# Reading a minibinder interface on the toxin HicA

The binder covered a surface of the bacterial toxin HicA that runs from a set of strands, across a proline-containing loop, to a helix. It offers nonpolar patches for packing alongside polar and positively charged side chains. The structures and binding effects described here all came from computation, with nothing measured.

Target sequence: MRDADKILEQMRREPANVRFADLYKICEAYFGTPRQRGSSHAVFKTPWPGDPRINIQADKGKAKAYQVRQVLLALDKLERMHRER

Starting minibinder, 93 residues: EKKIPSASARIDENGEIIVTIGGETSKAKGALFLQPKDDPDSKLFAYYDKEVDSYFVFQIDEDNEVYELGPVPKKDFLSYLKYMGFSIKAIIQ

Predicted structure:
């Protein structure tokens, strides 16, 4: 997904300036279909023991910066998990 | 073999935060309320579990539903707070 690389770059460079729809696309691509709570709140399962969740919320169409950072941490954990296989 | 235990939390009828880790339920007394600098209206807390030597981080949403965000090893917790932009605002009574 070409757009994913651009979104990930934006998330790393400017986490406070990421569209909610873009963060949603990233989360859906890596973690699957979320449990939605309306148009502005989505909860994704993770593959890890203990059943942690990725919860993302819109604030006037933008993602919350700390949640963007949370997703970046989760993606790093996915990459480490795949390498250690 | 070694597993990260399941962790969840809820807010009861009296407004108390109740945490369940690995089937053991406790009041969240002593946990740390966290506040993101770039979203000061968000409510989060960190509950320390000595068995895994980690802080379990939770988010409370506007409907008082609680989501666990995963454990952070104690040794990494200060770096985690700095990266996330979280300040410690209070200790849960």
């Amino acid at each position: 997904m070409r757009d994913a690389d651009k979104i990930l770059e934006q998330m790393r460079r400017e986490p406070a300036n990421v569209r909610f729809a873009d963060l949603y696309k990233i989360c859906e691509a890596y973690f699957g279909t979320p449990r939605q709570r309306g148009s502005s709140h989505a909860v994704f399962k993770t593959p890890w023991p203990g059943d942690p969740r990725i919860n993302i919320q819109a604030d006037k169409g933008k993602a919350k910066a700390y949640q963007v950072r949370q997703v970046l941490l989760a993606l790093d954990k996915l990459e480490r998990m795949h390498r250690e296989r | 073999e070694k597993k990260i235990p399941s962790a969840s939390a809820r807010i009861d009828e009296n407004g108390e935060i109740i945490v369940t880790i690995g089937g053991e339920t406790s009041k969240a007394k002593g946990a740390l309320f966290l506040q993101p600098k770039d979203d000061p209206d968000s409510k989060l807390f960190a509950y320390y579990d000595k068995e895994v030597d980690s802080y379990f981080v939770f988010q409370i949403d506007e409907d008082n539903e609680v989501y666990e965000l995963g454990p952070v090893p104690k040794k990494d917790f200060l770096s985690y707070l700095k990266y996330m932009g979280f300040s410690i605002k209070a200790i849960i009574q």

The binder's strands and adjoining loops met the target's Arg37, His41, Val43 and Asn55, while its helix lay against the target's Arg69, Gln70 and Leu73. Several binder side chains surrounded the target's Tyr66. Each trial was compared with the baseline, the best design up to that point.

## Trial 1: M84W

M84W ranked far lower than the baseline. From the binder's helix, Met84 had packed against the target's Tyr66, Arg69 and Gln70. Tryptophan kept only Gln70, adding a backbone hydrogen bond there, and distant bonds to the target's Arg37 and Gln57 disappeared. The rigid ring probably shifted the binder where flexible methionine had fitted.

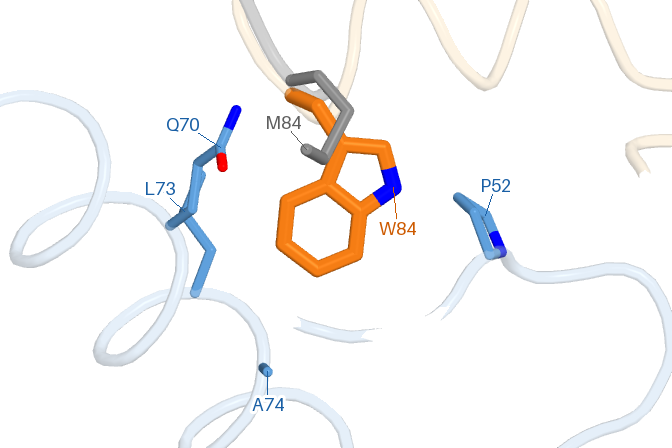
M84W near the target's Gln70 and Leu73, with the old binder laid onto the new pose, the old side chain gray, the new one orange and target residues blue. In every panel, a dashed line is a polar contact in that particular model; the text counts only contacts that most of the models share.

## Trial 2: E62Q+F86T

E62Q+F86T ranked lower. The binder's loop residue 62 still hydrogen-bonded to the target's Gln57, but threonine at strand position 86 lost phenylalanine's packing on the target's Tyr66. That loss is the likelier cause, although the removed charge could also have mattered.

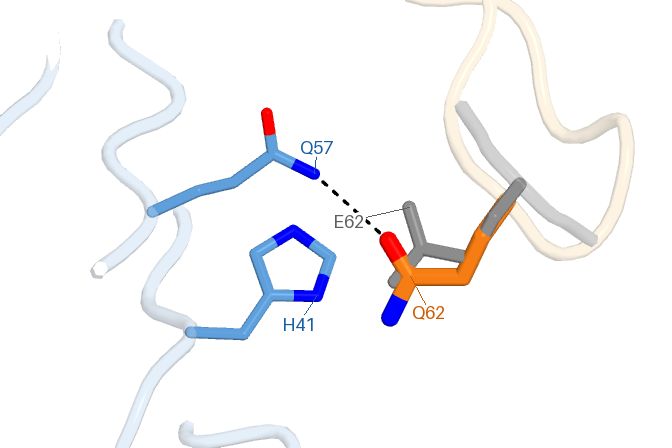
E62Q beside the target's His41 and Gln57.

## Trial 3: A7Q+F86Y

With A7Q+F86Y, the design ranked far lower. Gln7, on the binder's first strand, packed on the target's Gly50, and Tyr86 kept the Tyr66 contact while hydrogen-bonding to the target's Gln70. However, the binder's Asp61 and Asp63 both lost salt bridges to Arg37. Local gains may have come at the expense of the wider fit.

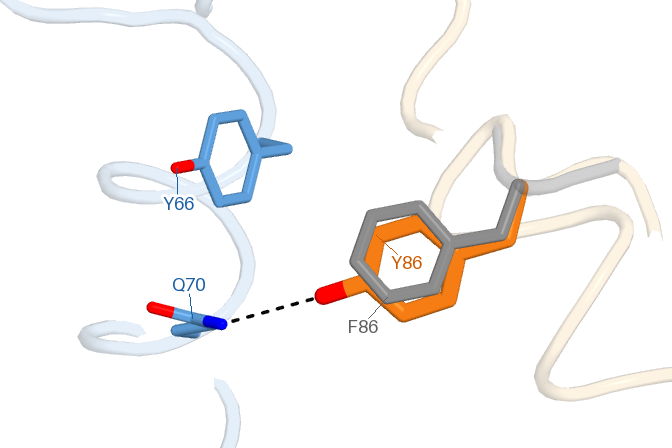
F86Y with the target's Tyr66 and Gln70.

## Trial 4: Q59Y+E65T

Q59Y+E65T ranked about level with the baseline. The binder's Gln59, on a strand, had hydrogen-bonded to the target's Asn55, Gln57 and Tyr66. Tyrosine kept only the Gln57 bond but packed on both Asn55 and Gln57. On the neighboring strand, Thr65 gave up a salt bridge to the target's Arg37. Added packing may have offset the polar losses.

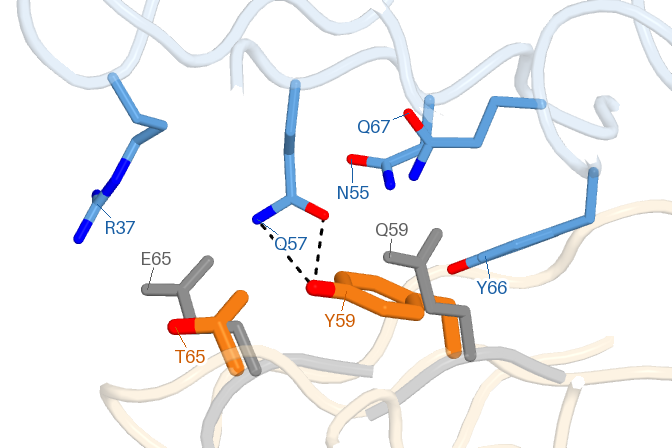
Q59Y+E65T among the target's Arg37, Asn55, Gln57 and Tyr66.

## Trial 5: I4L+P5T

The ranking barely moved with I4L+P5T. In the binder's N-terminal loop, leucine packed on the target's Pro49 as its isomer isoleucine had, and position 5 still only grazed the target's Gly50.

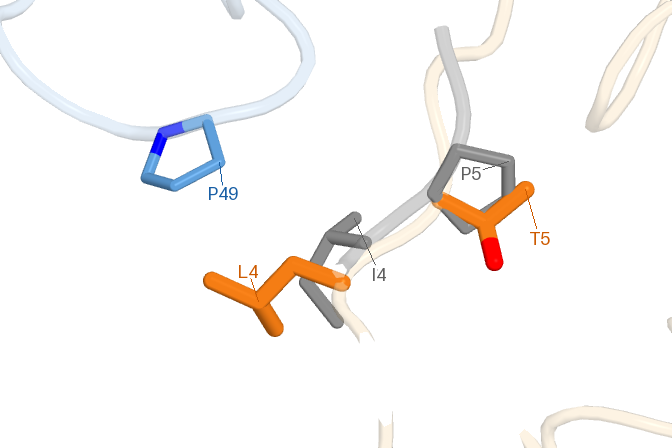
I4L+P5T next to the target's Pro49.

## Trial 6: Y80V+M84N

Y80V+M84N ranked far lower, and the complex could not be modelled confidently. The original helix residues had covered the target's Leu73, Tyr66, Arg69 and Gln70. Shrinking one and making the other short and polar plausibly removed too much nonpolar surface.

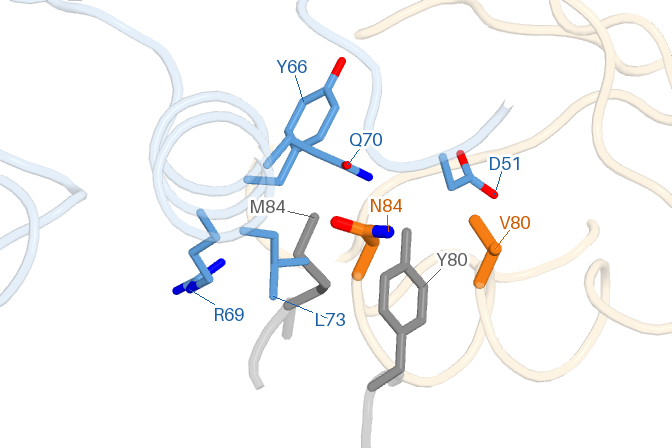
Y80V+M84N with the target's Tyr66, Arg69, Gln70 and Leu73.

## Trial 7: E62W

E62W left the ranking essentially unchanged. The binder's loop traded a hydrogen bond to the target's Gln57 for ring packing on His41, while its Asp61 formed hydrogen bonds to both. This edge seemed able to rearrange around a bulky residue.

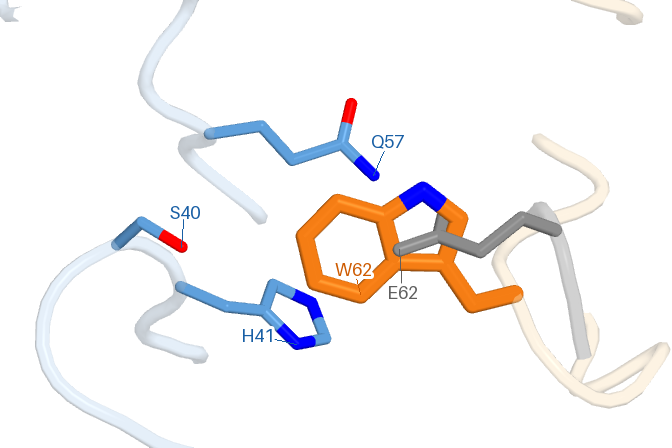
E62W near the target's Ser40, His41 and Gln57.

## Trial 8: P5L+Y80D

P5L+Y80D ranked lower. Position 5 remained peripheral, but Asp80 lost tyrosine's packing on the target's Leu73, and the binder's Leu69 came off Gln70. A short, charged side chain is a poor partner for leucine, making Y80D the likelier cause.

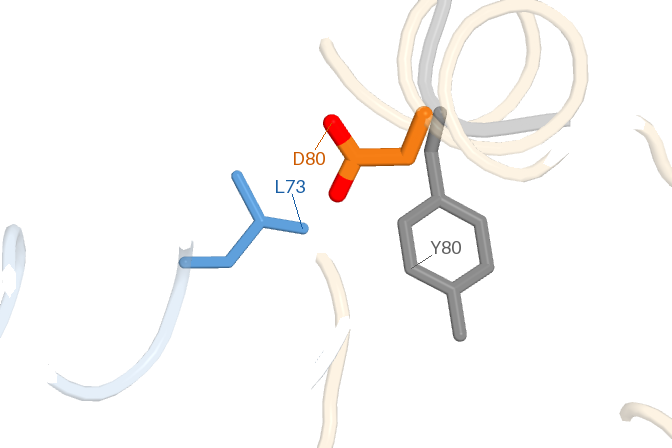
Y80D opposite the target's Leu73.

## Trial 9: S42Q+Y67N

The S42Q+Y67N design ranked far lower. Gln42, in a binder loop, gained hydrogen bonds to the target's Lys64 and Tyr66. Yet the binder's strand residue Tyr67 had hydrogen-bonded to Arg37 and packed on His41, Val43 and Asn55, and asparagine reached only Asn55. Nearby polar contacts also vanished, suggesting that the ring had anchored this region.

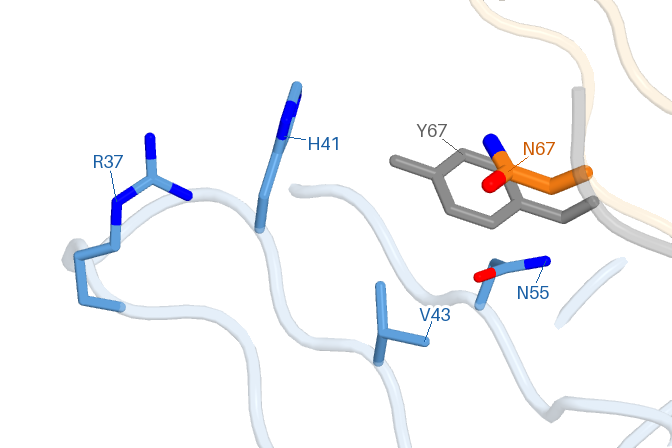
Y67N facing the target's Arg37, His41, Val43 and Asn55.

## Trial 10: Y80L+F86V

Y80L+F86V also ranked far lower. The binder's Leu80 still packed on the target's Leu73, but Val86 scarcely reached Tyr66, and the binder's Met84 lost its packing on Arg69. Nonpolar character alone was apparently insufficient without the reach of the original rings.

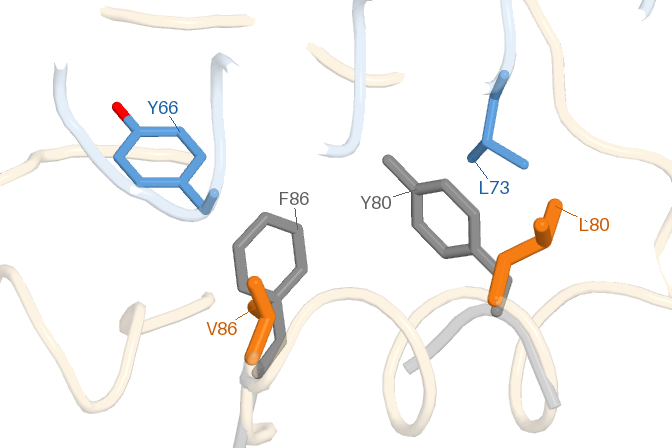
Y80L+F86V with the target's Tyr66 and Leu73.

## Trial 11: S6T+D38E

S6T+D38E ranked higher and became the baseline. In a binder loop, the longer Glu38 kept the salt bridge to the target's Arg69 and added packing on Ala65. The binder's Asp39 exchanged its Lys64 salt bridge for a hydrogen bond to Ala65's backbone, while Asp61 lost its contacts with Arg37 and His41. Thr6 made no stable contact. Better loop seating may have helped, but neither substitution was tested alone.

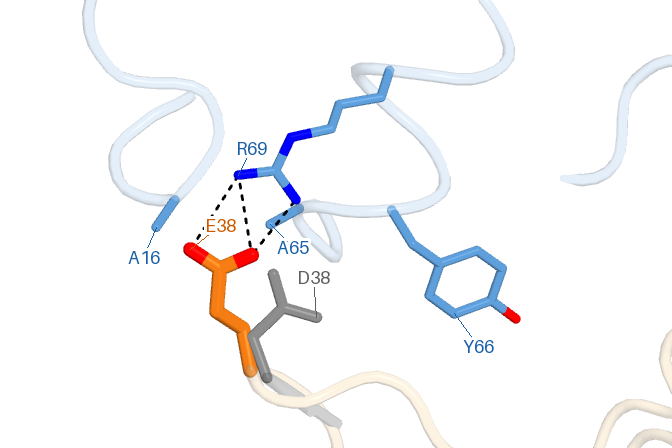
D38E near the target's Ala65, Tyr66 and Arg69.

## Trial 12: D61K

D61K ranked lower than this new baseline. Both residues at this binder strand position only brushed the target, so direct contacts explain little. Placing a positive charge in the vicinity of the target's Arg37 may have been unfavorable.

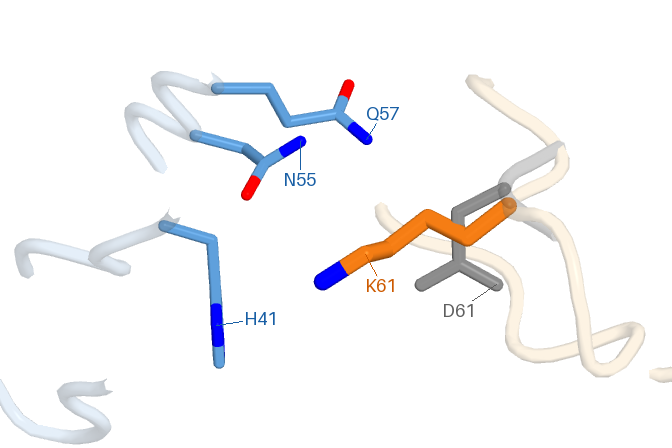
D61K beside the target's His41, Asn55 and Gln57.

## Trial 13: D39Q+F86R

With D39Q+F86R the design ranked far lower, leaving no reliable placement of the binder. Its Asp39 had contacted the target's Lys64, Ala65 and Tyr66, and its Phe86 had packed on Tyr66. Arginine at 86 may have both spoiled that packing and repelled the target's Arg69.

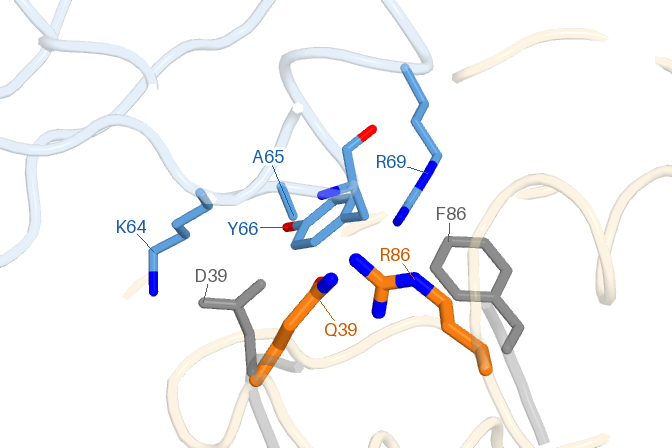
D39Q+F86R laid onto the earlier design's pose, with the target's Lys64, Ala65, Tyr66 and Arg69.

## Trial 14: E38V+Y80R

E38V+Y80R ranked lower. The binder's Val38 retained packing on the target's Ala65 but could not form the Arg69 salt bridge. Its Arg80 still packed on Leu73 and paired with the target's Asp51, evidently without making up for the lost acid, the lost ring, or both.

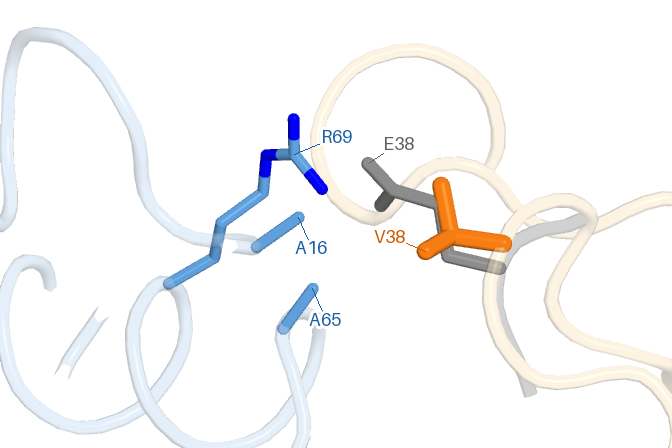
E38V with the target's Ala65 and Arg69.

## Trial 15: L69F+F86M

L69F+F86M ranked much the same as the baseline. Phe69, on a binder strand, added the target's Tyr66 to its Gln70 contact, and Met86 preserved packing on Tyr66. Salt bridges to Arg37 also returned. Methionine may have been long enough to replace phenylalanine, or the new ring may have compensated.

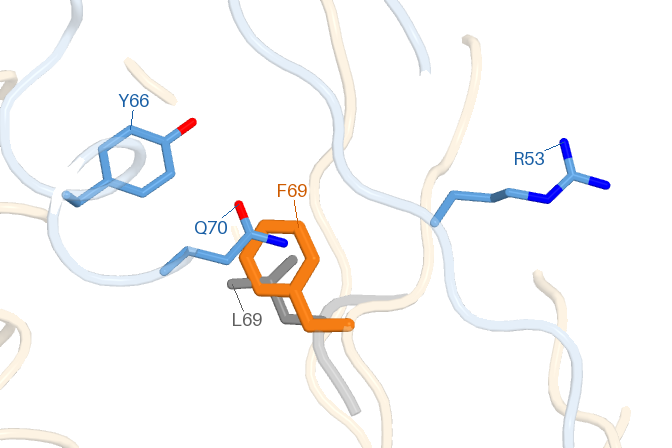
L69F among the target's Arg53, Tyr66 and Gln70.

## Trial 16: Q59M+F86G

Q59M+F86G ranked far lower and yielded no trustworthy model of the complex. Methionine could not reproduce the hydrogen bonds from the binder's Gln59 to the target's Asn55, Gln57 and Tyr66. Glycine removed the side chain that had packed on Tyr66 and may have loosened its own strand. This trial could not separate the two effects.

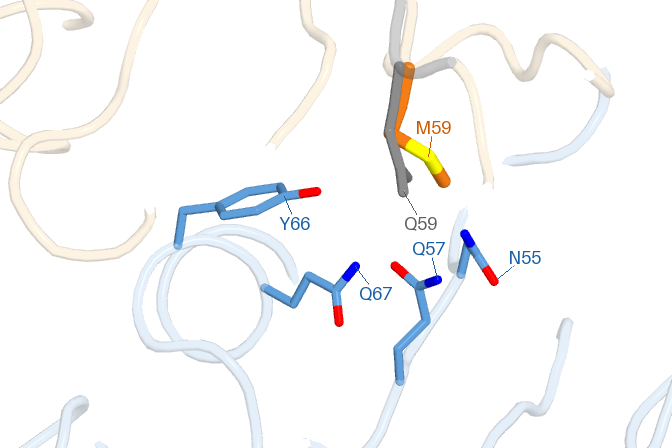
Q59M laid onto the earlier design's pose, near the target's Asn55, Gln57 and Tyr66.

## Trial 17: D39S+E68F

D39S+E68F ranked higher, and both substitutions were carried forward. The binder's strand residue Glu68 had only skimmed the target's loop, whereas phenylalanine packed on Gly50 and Pro52 and made a backbone-to-backbone hydrogen bond with Arg53. The binder's Ala7 gained another with Gly50. Ser39 kept only the Tyr66 contact but removed a negative charge near the target's Asp59. Better packing and less repulsion could each have contributed.

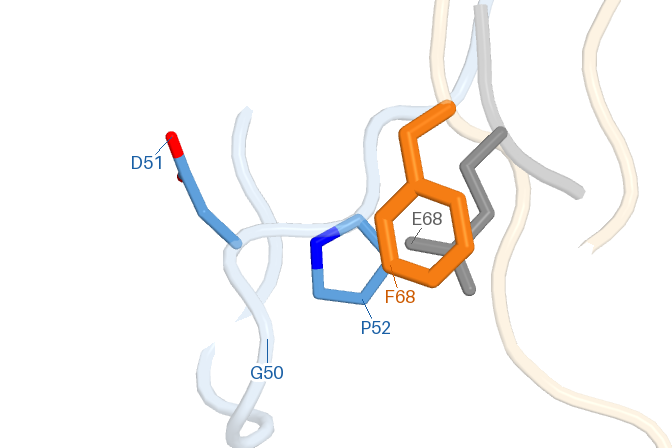
E68F against the target's Gly50, Asp51 and Pro52.

## Trial 18: Q59M

On its own, Q59M ranked higher and became the baseline. The binder's Met59 kept the packing on the target's Asn55 while giving up hydrogen bonds to Gln57 and Tyr66. Those bonds may not have repaid the cost of taking glutamine out of water. This points to F86G as the problem in trial 16, although the baseline had since changed.

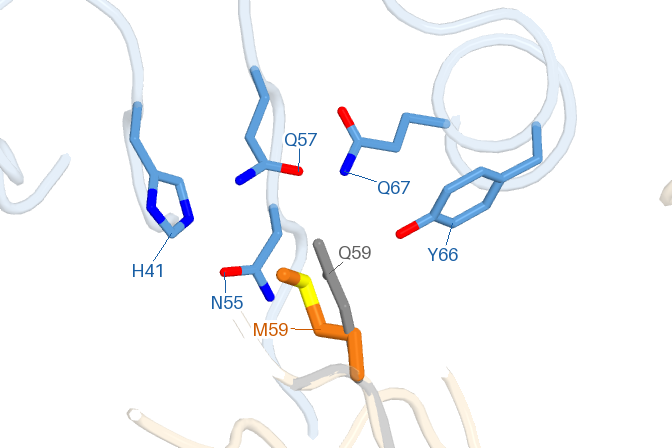
Q59M with the target's His41, Asn55, Gln57 and Tyr66.

## Trial 19: E38D

Reverting with E38D made no real difference to the ranking, so Glu38 stayed. Aspartate also packed on the target's Ala65 and formed the Arg69 salt bridge. Charge therefore seemed more important than length here, which cautions against crediting trial 11 to glutamate's reach alone.

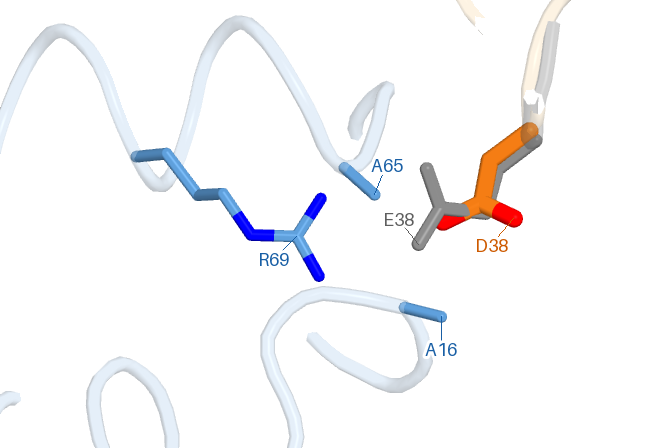
E38D beside the target's Ala65 and Arg69.

## The final design

The best design came from trial 18 and carried S6T+D38E+D39S+Q59M+E68F. It ranked far higher than the start, with a confidently predicted interface.

Final sequence: EKKIPTASARIDENGEIIVTIGGETSKAKGALFLQPKESPDSKLFAYYDKEVDSYFVFMIDEDNEVYFLGPVPKKDFLSYLKYMGFSIKAIIQ

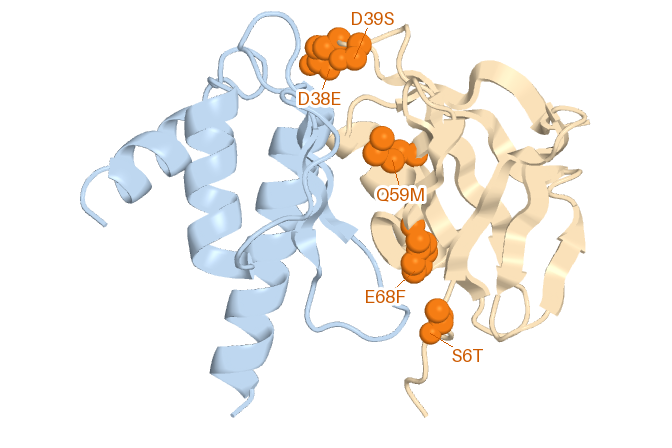
The final complex, with the target pale blue, the binder pale orange and side chains that differ from the start as orange spheres.

## What HicA wants from a binder

The predictions favor large side chains against the target's helix: binder Tyr80 on Leu73, flexible Met84 across Tyr66, Arg69 and Gln70, and phenylalanine, or possibly methionine, at 86 on Tyr66. Against the target's strands, they favor binder Tyr67 spanning Arg37, His41, Val43 and Asn55, with Met59 packing on Asn55. A ring at binder position 68 suited the target's Gly50 and Pro52.

Around this packing, they favor acids facing the target's arginines, with either glutamate or aspartate at binder position 38 for Arg69, and Asp61 and Asp63 for Arg37. Binder positions 4, 5 and 62 appeared tolerant.

They disfavor tryptophan at binder position 84, lysine at 61, and small or charged replacements at 67, 80 and 86, though those last positions were changed only in paired substitutions. Extra hydrogen bonds did not rescue designs that had lost packing.